# Reshaping a nanobody against a DUF493 protein

The target was a DUF493 domain-containing protein from Spirochaetota.

Target sequence: MIPGLTSDTIEFPVSYTLKVIMETSKGDENNINFITEVLIAMNIPFSNWSKKKSGEGKYTSYSVDITVETLIILRLLYTEIKANPDVKFAI

Starting nanobody, numbered sequentially along the chain: QVQLVETGGGLVQPGGSLKLSCAASGSVSSISLMGWYRQAPGKQRELVATMISSGGTESEDSVKGRFTISRDNAKNTVYLQMNSLKPEDTAVYYCNARNRYDPNERYWGQGTQVTVSS

A model of the two together, with the target as the first chain:
């Protein structure tokens, strides 16, 4: 989670763990490929994938460490991630 | 390997409009992200608006509602429509593109001057 998600309180570049909670039904390969393609398209470096099932397996939380250079890029990232209807939350 | 050429700058009155163009050539399939930066005298270059190849856009708070970034994929050209211009928008505007396969490789145009003055 990014503390102080406003332009006045976040210093960039910022490094943190992105968490994306998605419906499990499409499978991990499809879900991780979606997130990865957004990160690559936005030129956001990433590493250290992990996952954890929740909601008795209905949802899967995908975690990945990222570094984001500006508030503009950060806002666009969440917009693009949340546009996928299989995404429940992104933090 | 990518060349960017900006056009469309000029002198305009407050409240006026300009449309900037950035034509990309060369290895254009390697571009992952395009955007507009600006630099006023004595200030750091700042990102104004950006667009990913899928069409998503975002812009700096001070220009939201006034500036719109768009793209013509057939021409490999990105535009910045600038409306309701203010004196504080006066700057050299630079087009930027980033390489999908090498995040350290960034391409810049030579810039186009925008001057908002009575």
């Amino acid at each position: 989670m990014i503390p102080g998600l406003t332009s006045d309180t976040i210093e960039f570049p910022v490094s943190y763990t992105l968490k994306v909670i998605m419906e499990t039904s499409k499978g991990d390969e499809n879900n991780i490929n979606f997130i990865t393609e957004v990160l690559i398209a936005m030129n956001i470096p990433f590493s250290n994938w992990s996952k954890k099932k929740s909601g008795e397996g209905k949802y899967t939380s995908y975690s990945v460490d990222i570094t984001v250079e500006t508030l503009i890029i950060l806002r666009l990232l969440y917009t693009e991630i949340k546009a996928n209807p299989d995404v429940k939350f992104a933090i | 390997q990518v060349q960017l050429v900006e056009t469309g700058g000029g002198l305009v009155q407050p409240g006026g409009s300009l449309k900037l163009s950035c034509a990309a050539s060369g290895s254009v399939s390697s571009i992952s992200l395009m955007g507009w930066y600006r630099q006023a005298p004595g200030k750091q270059r700042e990102l104004v608006a950006t667009m990913i190849s899928s069409g998503g856009t975002e812009s700096e708070d001070s220009v939201k509602g006034r500036f719109t970034i768009s793209r013509d994929n057939a021409k490999n050209t990105v535009y910045l429509q600038m409306n309701s211009l203010k004196p504080e928008d006066t700057a050299v505007y630079y087009c930027n593109a980033r390489n999908r396969y090498d995040p350290n490789e960034r391409y810049w145009g030579q810039g186009t001057q925008v001057t908002v003055s009575s």

All structures and shifts in binding described here came from computation, not from experiment.

## Across the three binding loops

The first design, Leu33Ile + Ile52Val + Arg100Val, was expected to be a much weaker binder than the starting nanobody, which served as the initial reference. Originally, binder Leu33 in CDR1 grazed target Ala41, Met42 and Ile73, while binder Ile52 in CDR2 rested against target Met42 and Glu80. In CDR3, Arg100 formed a salt bridge with target Glu37. The mutant could not be placed reliably on the target, and no single mutation could be blamed.

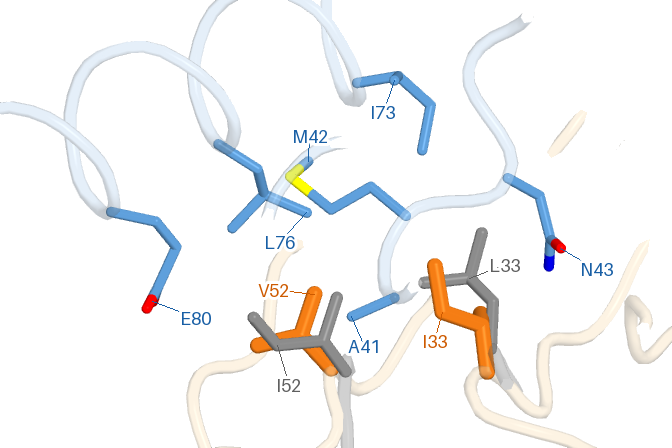
Ile52Val and Leu33Ile, with old side chains in gray, new ones in orange, and target residues including Ala41, Met42, Ile73 and Glu80 in blue. In every panel, a dashed line is a polar contact in that particular model; a bond that most other predictions lack is treated as absent in the text.

Predicted affinity rose with Pro103Val in CDR3. Like the proline before it, the valine only brushed target Asn43, but binder Arg98 gained a hydrogen bond to that asparagine. Proline restricts the backbone, so replacing it may have let the loop settle into a better position. This design became the reference.

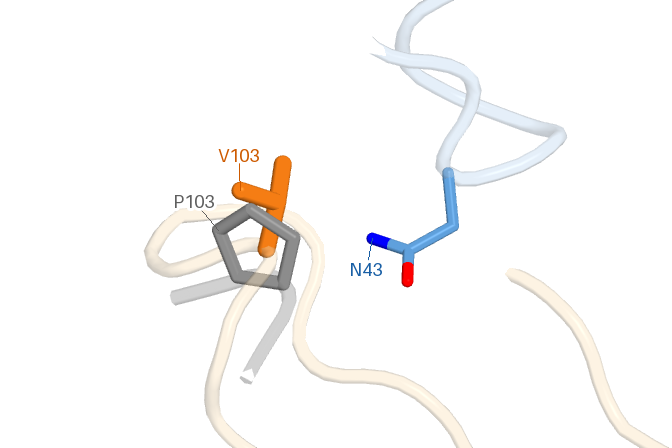
The binder's Pro103Val mutation beside target Asn43.

## CDR2 and the target helix around Leu76

Glu58Tyr was expected to hurt badly. The binder's glutamate had lain against Ile72, Arg75 and Leu76 on a target helix, and with tyrosine there was no dependable model of the complex. The ring may have been too bulky for that spot, and losing a negative charge near the target's arginine could have added to the cost.

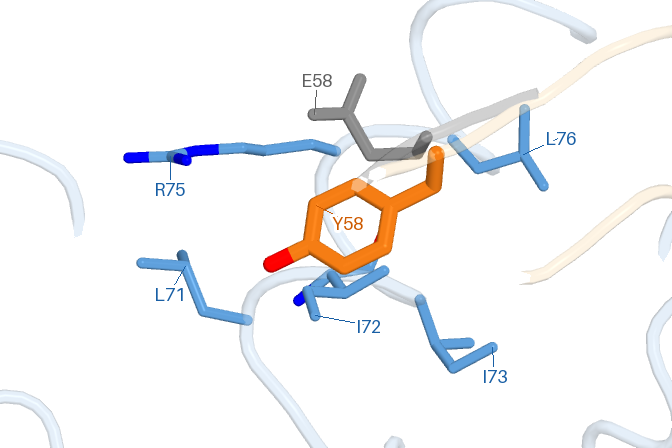
Glu58Tyr laid onto the reference's pose, near target Ile72, Arg75 and Leu76.

With Gly56Asn + Arg100Val, predicted affinity fell. Binder Gly56 had hardly reached the helix, whereas the asparagine leaned on target Thr79 and Glu80 and hydrogen-bonded to the latter. Other contacts appeared too, including a salt bridge from binder Glu58 to target Arg75. In CDR3, however, Val100 kept the contact with target Ile40 but lost the bridge to Glu37, and binder Arg98 lost its new hydrogen bond. Those losses may have outweighed the gains.

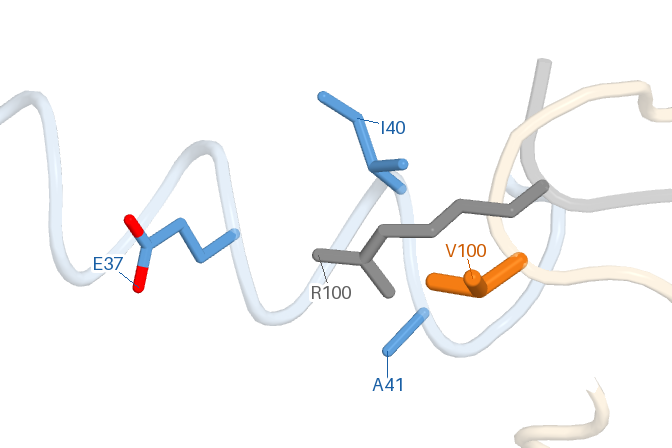
Arg100Val with target Glu37, Ile40 and Ala41.

## CDR1, CDR3 and the surface around target Ala41

Ser32Tyr + Ser54Tyr + Arg98Thr sent predicted affinity sharply down. In the reference, binder Ser32 sat against target Ala41, binder Ser54 skimmed target Glu80, and binder Arg98 held both target Asn43 and, through a salt bridge, Glu69. No trustworthy binding mode emerged for the mutant. Crowding by the two rings and loss of the arginine's polar contacts were both plausible causes.

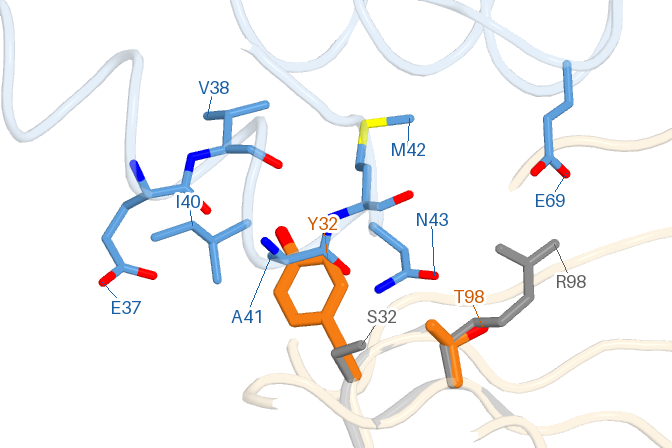
Ser32Tyr and Arg98Thr overlaid on the reference's pose, with target Ala41, Asn43 and Glu69.

Arg100Val on its own was expected to give a weaker binder. The arginine had paired with target Glu37 and lain along Ile40, while the short, neutral valine made only glancing contact with target Ile40 and Ala41. Binder Ser32 picked up a hydrogen bond to the backbone of target Ala41, but in this version of the nanobody that apparently did not repay the loss.

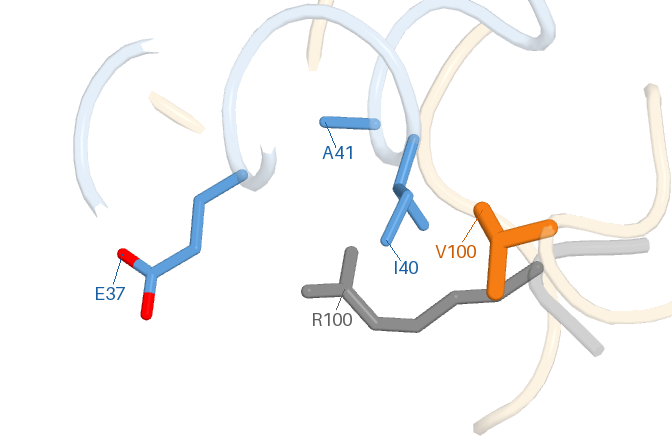
The binder's Arg100Val mutation facing target Glu37, Ile40 and Ala41.

For Leu33Trp in CDR1, the fall in predicted affinity was large. The reference's leucine nestled against target Met42, a good match of two nonpolar side chains. The tryptophan design had no convincing placement, which suggested that a large, rigid ring did not fit there, hydrophobic though it was.

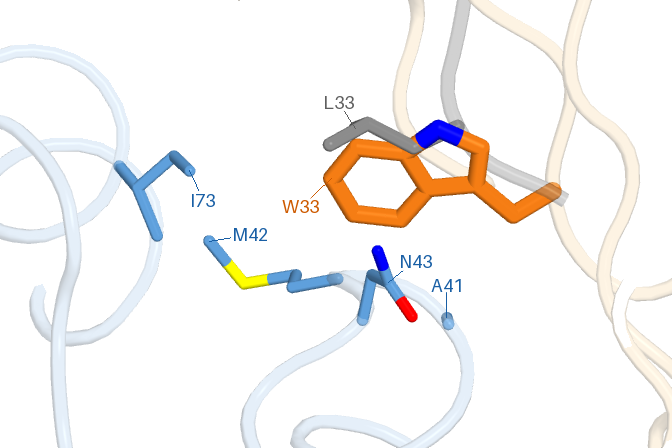
Leu33Trp among target Ala41, Met42, Asn43 and Ile73.

Ser32Asn + Thr57Ser was expected to hurt. Binder position 32 rested on target Ala41 with either side chain, and binder position 57, in CDR2, stayed at the fringe of target Leu76. These unchanged contacts did not explain the result.

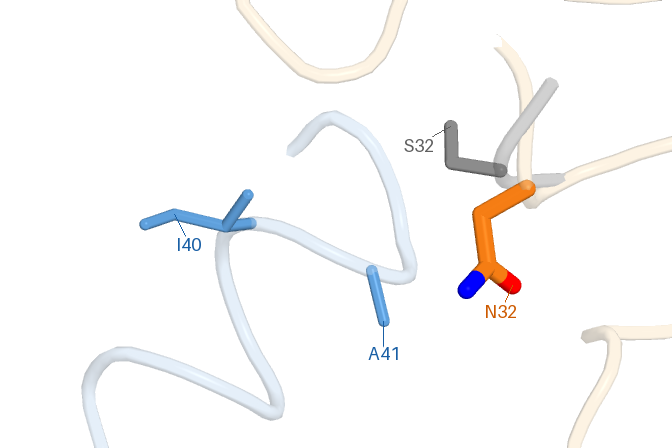
Ser32Asn next to target Ile40 and Ala41.

Predicted affinity dropped steeply with Ser32Ile + Ile52Val. The original residues had met neighboring parts of the target, Ala41 for the serine and Met42, along with Glu80, for the isoleucine. The mutant's position was too uncertain to read new contacts from. A branched side chain might have crowded position 32, or a shorter one might have left a gap at 52. Both designs containing Ile52Val fared very poorly, though neither tested it alone.

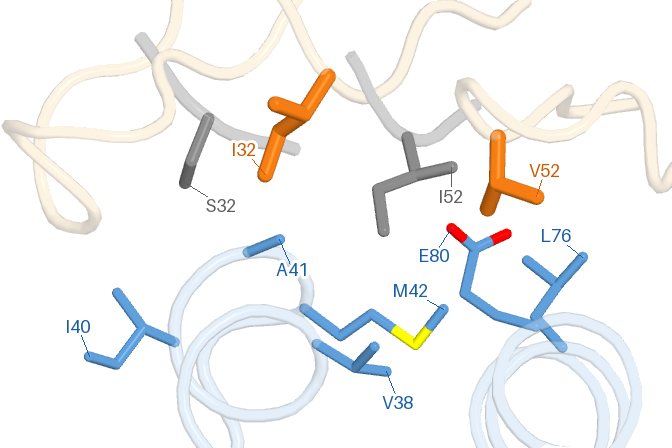
Ile52Val and Ser32Ile with target Ala41, Met42, Leu76 and Glu80.

## CDR2, CDR3 and the target's glutamates

Glu58Ser + Arg106Leu was expected to be a far weaker binder. It shortened the CDR2 side chain that lay across target Ile72, Arg75 and Leu76, and removed the CDR3 charge that paired with target Glu69. The modelled complex was unreliable, perhaps because two separate footholds had been disturbed at once.

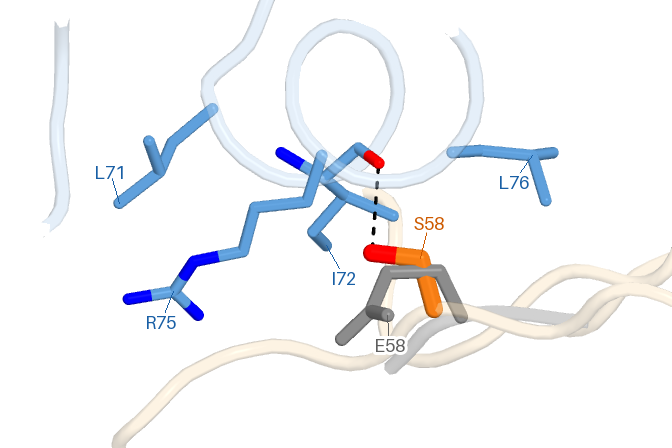
Glu58Ser beside target Leu71, Ile72, Arg75 and Leu76.

Ser54Asp + Arg100Lys + Arg106Lys lowered predicted affinity. Binder Lys106 preserved the salt bridge to target Glu69, but binder Lys100 lost the one to target Glu37 while still touching Ile40, so keeping a charge did not guarantee keeping its partner. The binder's Asp54 gave up the serine's faint contact with target Glu80, possibly through repulsion between the acids. A new backbone hydrogen bond from binder Gly56 to that glutamate was seemingly not enough to compensate.

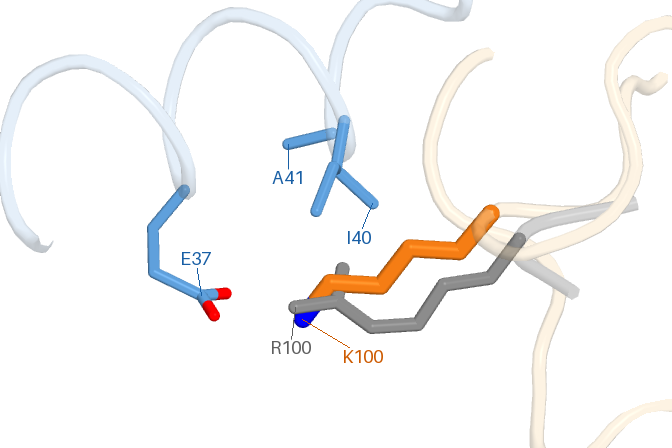
Arg100Lys near target Glu37, Ile40 and Ala41.

Ile52Leu + Arg98Gly + Arg106Lys was expected to be a stronger binder, and it became the reference, with Val103 retained. Binder Leu52 kept the isoleucine's contacts with target Met42 and Glu80 and added Ala41 and Leu76. Both salt bridges to target Glu69 disappeared, and binder Lys106 took over hydrogen bonding to target Asn43, which Gly98 scarcely reached. Elsewhere, binder Leu33 formed a backbone-to-backbone hydrogen bond with target Ala41, and binder Val103 settled against target Pro45.

Leucine branches farther from the backbone than isoleucine, which may have suited this largely nonpolar patch, and removing the bulky Arg98 may have let the loops sit closer. Because the mutations arrived together, none could take the credit alone.

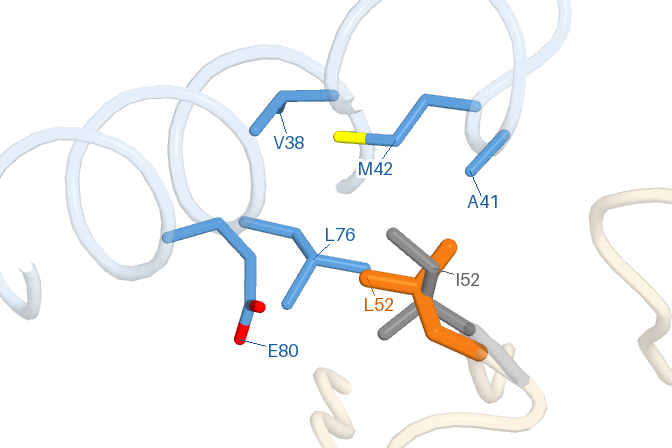
Ile52Leu with target Val38, Ala41, Met42, Leu76 and Glu80.

Against that new reference, predicted affinity fell for Gly56Lys + Ser59Asn. Unlike the glycine, binder Lys56 pressed on target Leu76 and formed a salt bridge with Glu80, while binder position 59 remained marginal. Binder Val103 also gained contacts with target Ile40, Asn43 and Ile44. However, binder Leu52 drew away from target Ala41, as did binder Glu58 from target Arg75. Both replacements of Gly56 thus added contacts within poorer designs, hinting that glycine's backbone freedom mattered, although neither was tested alone.

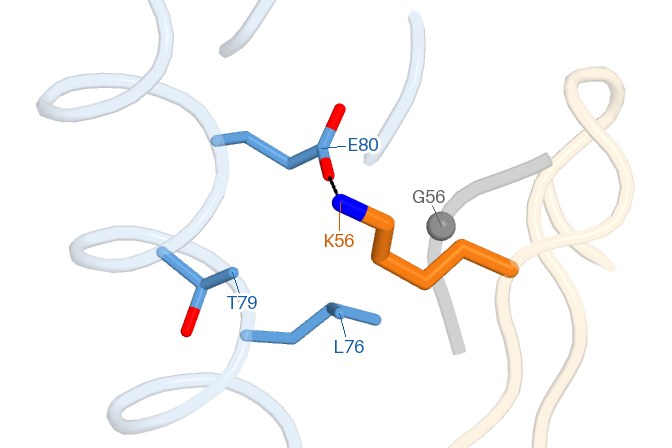
Gly56Lys alongside target Leu76, Thr79 and Glu80.

## The target's helix and loop from Ile40 to Pro45

The reversion Val103Pro left predicted affinity about the same. Binder Val103 had rested on target Asn43 and Pro45, whereas proline only grazed Asn43. Valine's earlier advantage may have depended on the hydrogen bond made by binder Arg98, a residue since replaced. The reference kept its valine.

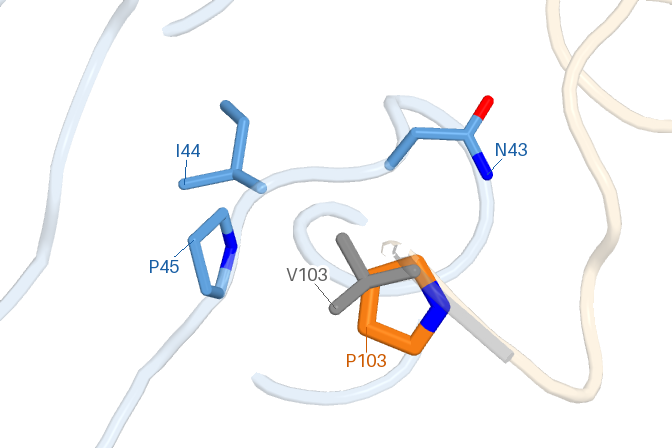
Val103Pro by target Asn43, Ile44 and Pro45.

Ser32Asn + Arg100Val was expected to help, and both mutations were carried into the reference. Binder Asn32 sat on target Ala41 as the serine had. Binder Val100 gave up the salt bridge to target Glu37 and lightly touched Ile40, Ala41 and Asn43, while binder Lys106 lost its hydrogen bond to target Asn43. Nothing in these contacts accounted for the gain. Both mutations had appeared in poorer designs, Arg100Val even by itself, so their effect probably depended on each other or on the intervening changes at 52, 98 and 106.

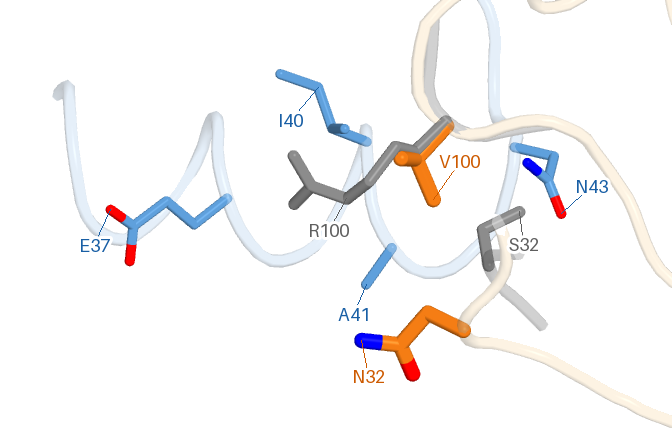
Arg100Val and Ser32Asn with target Glu37, Ile40, Ala41 and Asn43.

Val103Leu brought a severe fall in predicted affinity. The binder's valine had fitted against target Asn43 and Pro45, and with leucine the nanobody found no well-defined position. Since the compact proline had been tolerated, the longer side chain may have been too much for the space beside this target loop.

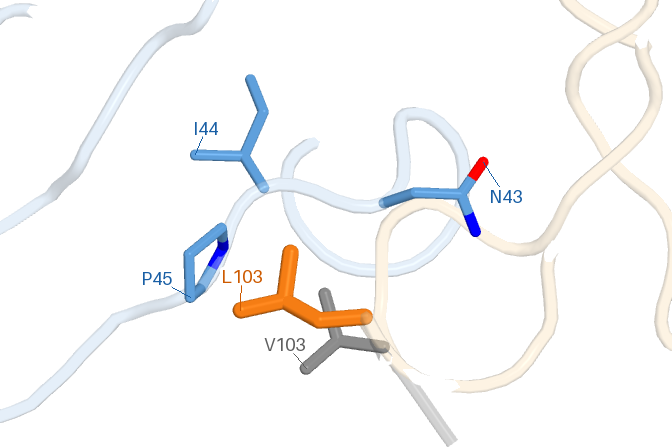
Val103Leu superimposed on the reference's pose, near target Asn43, Ile44 and Pro45.

## The whole interface

The best design was Ser32Asn + Ile52Leu + Arg98Gly + Arg100Val + Pro103Val + Arg106Lys. It was expected to be a much stronger binder than the starting nanobody, and its interface was modelled with confidence.

Final sequence: QVQLVETGGGLVQPGGSLKLSCAASGSVSSINLMGWYRQAPGKQRELVATMLSSGGTESEDSVKGRFTISRDNAKNTVYLQMNSLKPEDTAVYYCNAGNVYDVNEKYWGQGTQVTVSS

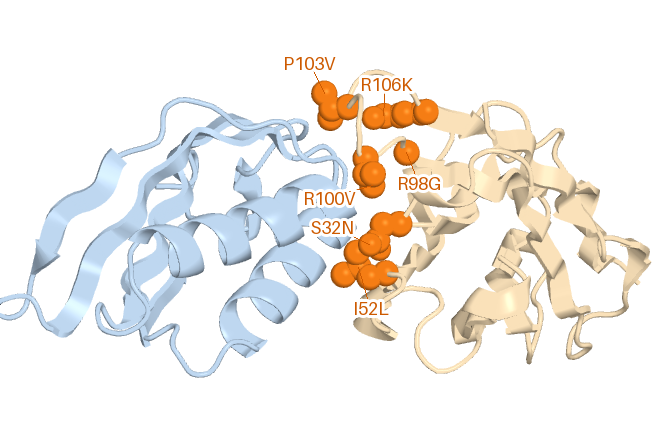
The final complex, with the target in pale blue, the binder in pale orange and side chains that differ from the start as orange spheres.

The predictions favored medium-sized nonpolar side chains over the target's two helices: binder Leu33 on target Met42, binder Leu52 spanning target Ala41, Met42, Leu76 and Glu80, and framework Leu47 on target Ile72 and Ile73. Backbone hydrogen bonds tied binder Leu33 to target Ala41 and binder Asn99 to target Asn43. Acidic binder residues covered target Ile72 and Arg75, with Glu58 touching both, Glu60 touching the isoleucine and Asp61 forming a salt bridge to the arginine. Binder Lys64 put a like charge near that arginine, but no framework position was varied.

Elsewhere on the binder, the predictions favored a compact valine or proline at 103 and, more tentatively, a small polar residue at 32 and glycine at 56. Salt bridges to target Glu37 and Glu69 were dispensable in the best design, though valine at binder position 100 was favored only alongside its other mutations. The clearest thing to avoid was extra bulk at established contacts: tryptophan at 33, tyrosine at 58 and leucine at 103 were each enough to cut predicted affinity sharply.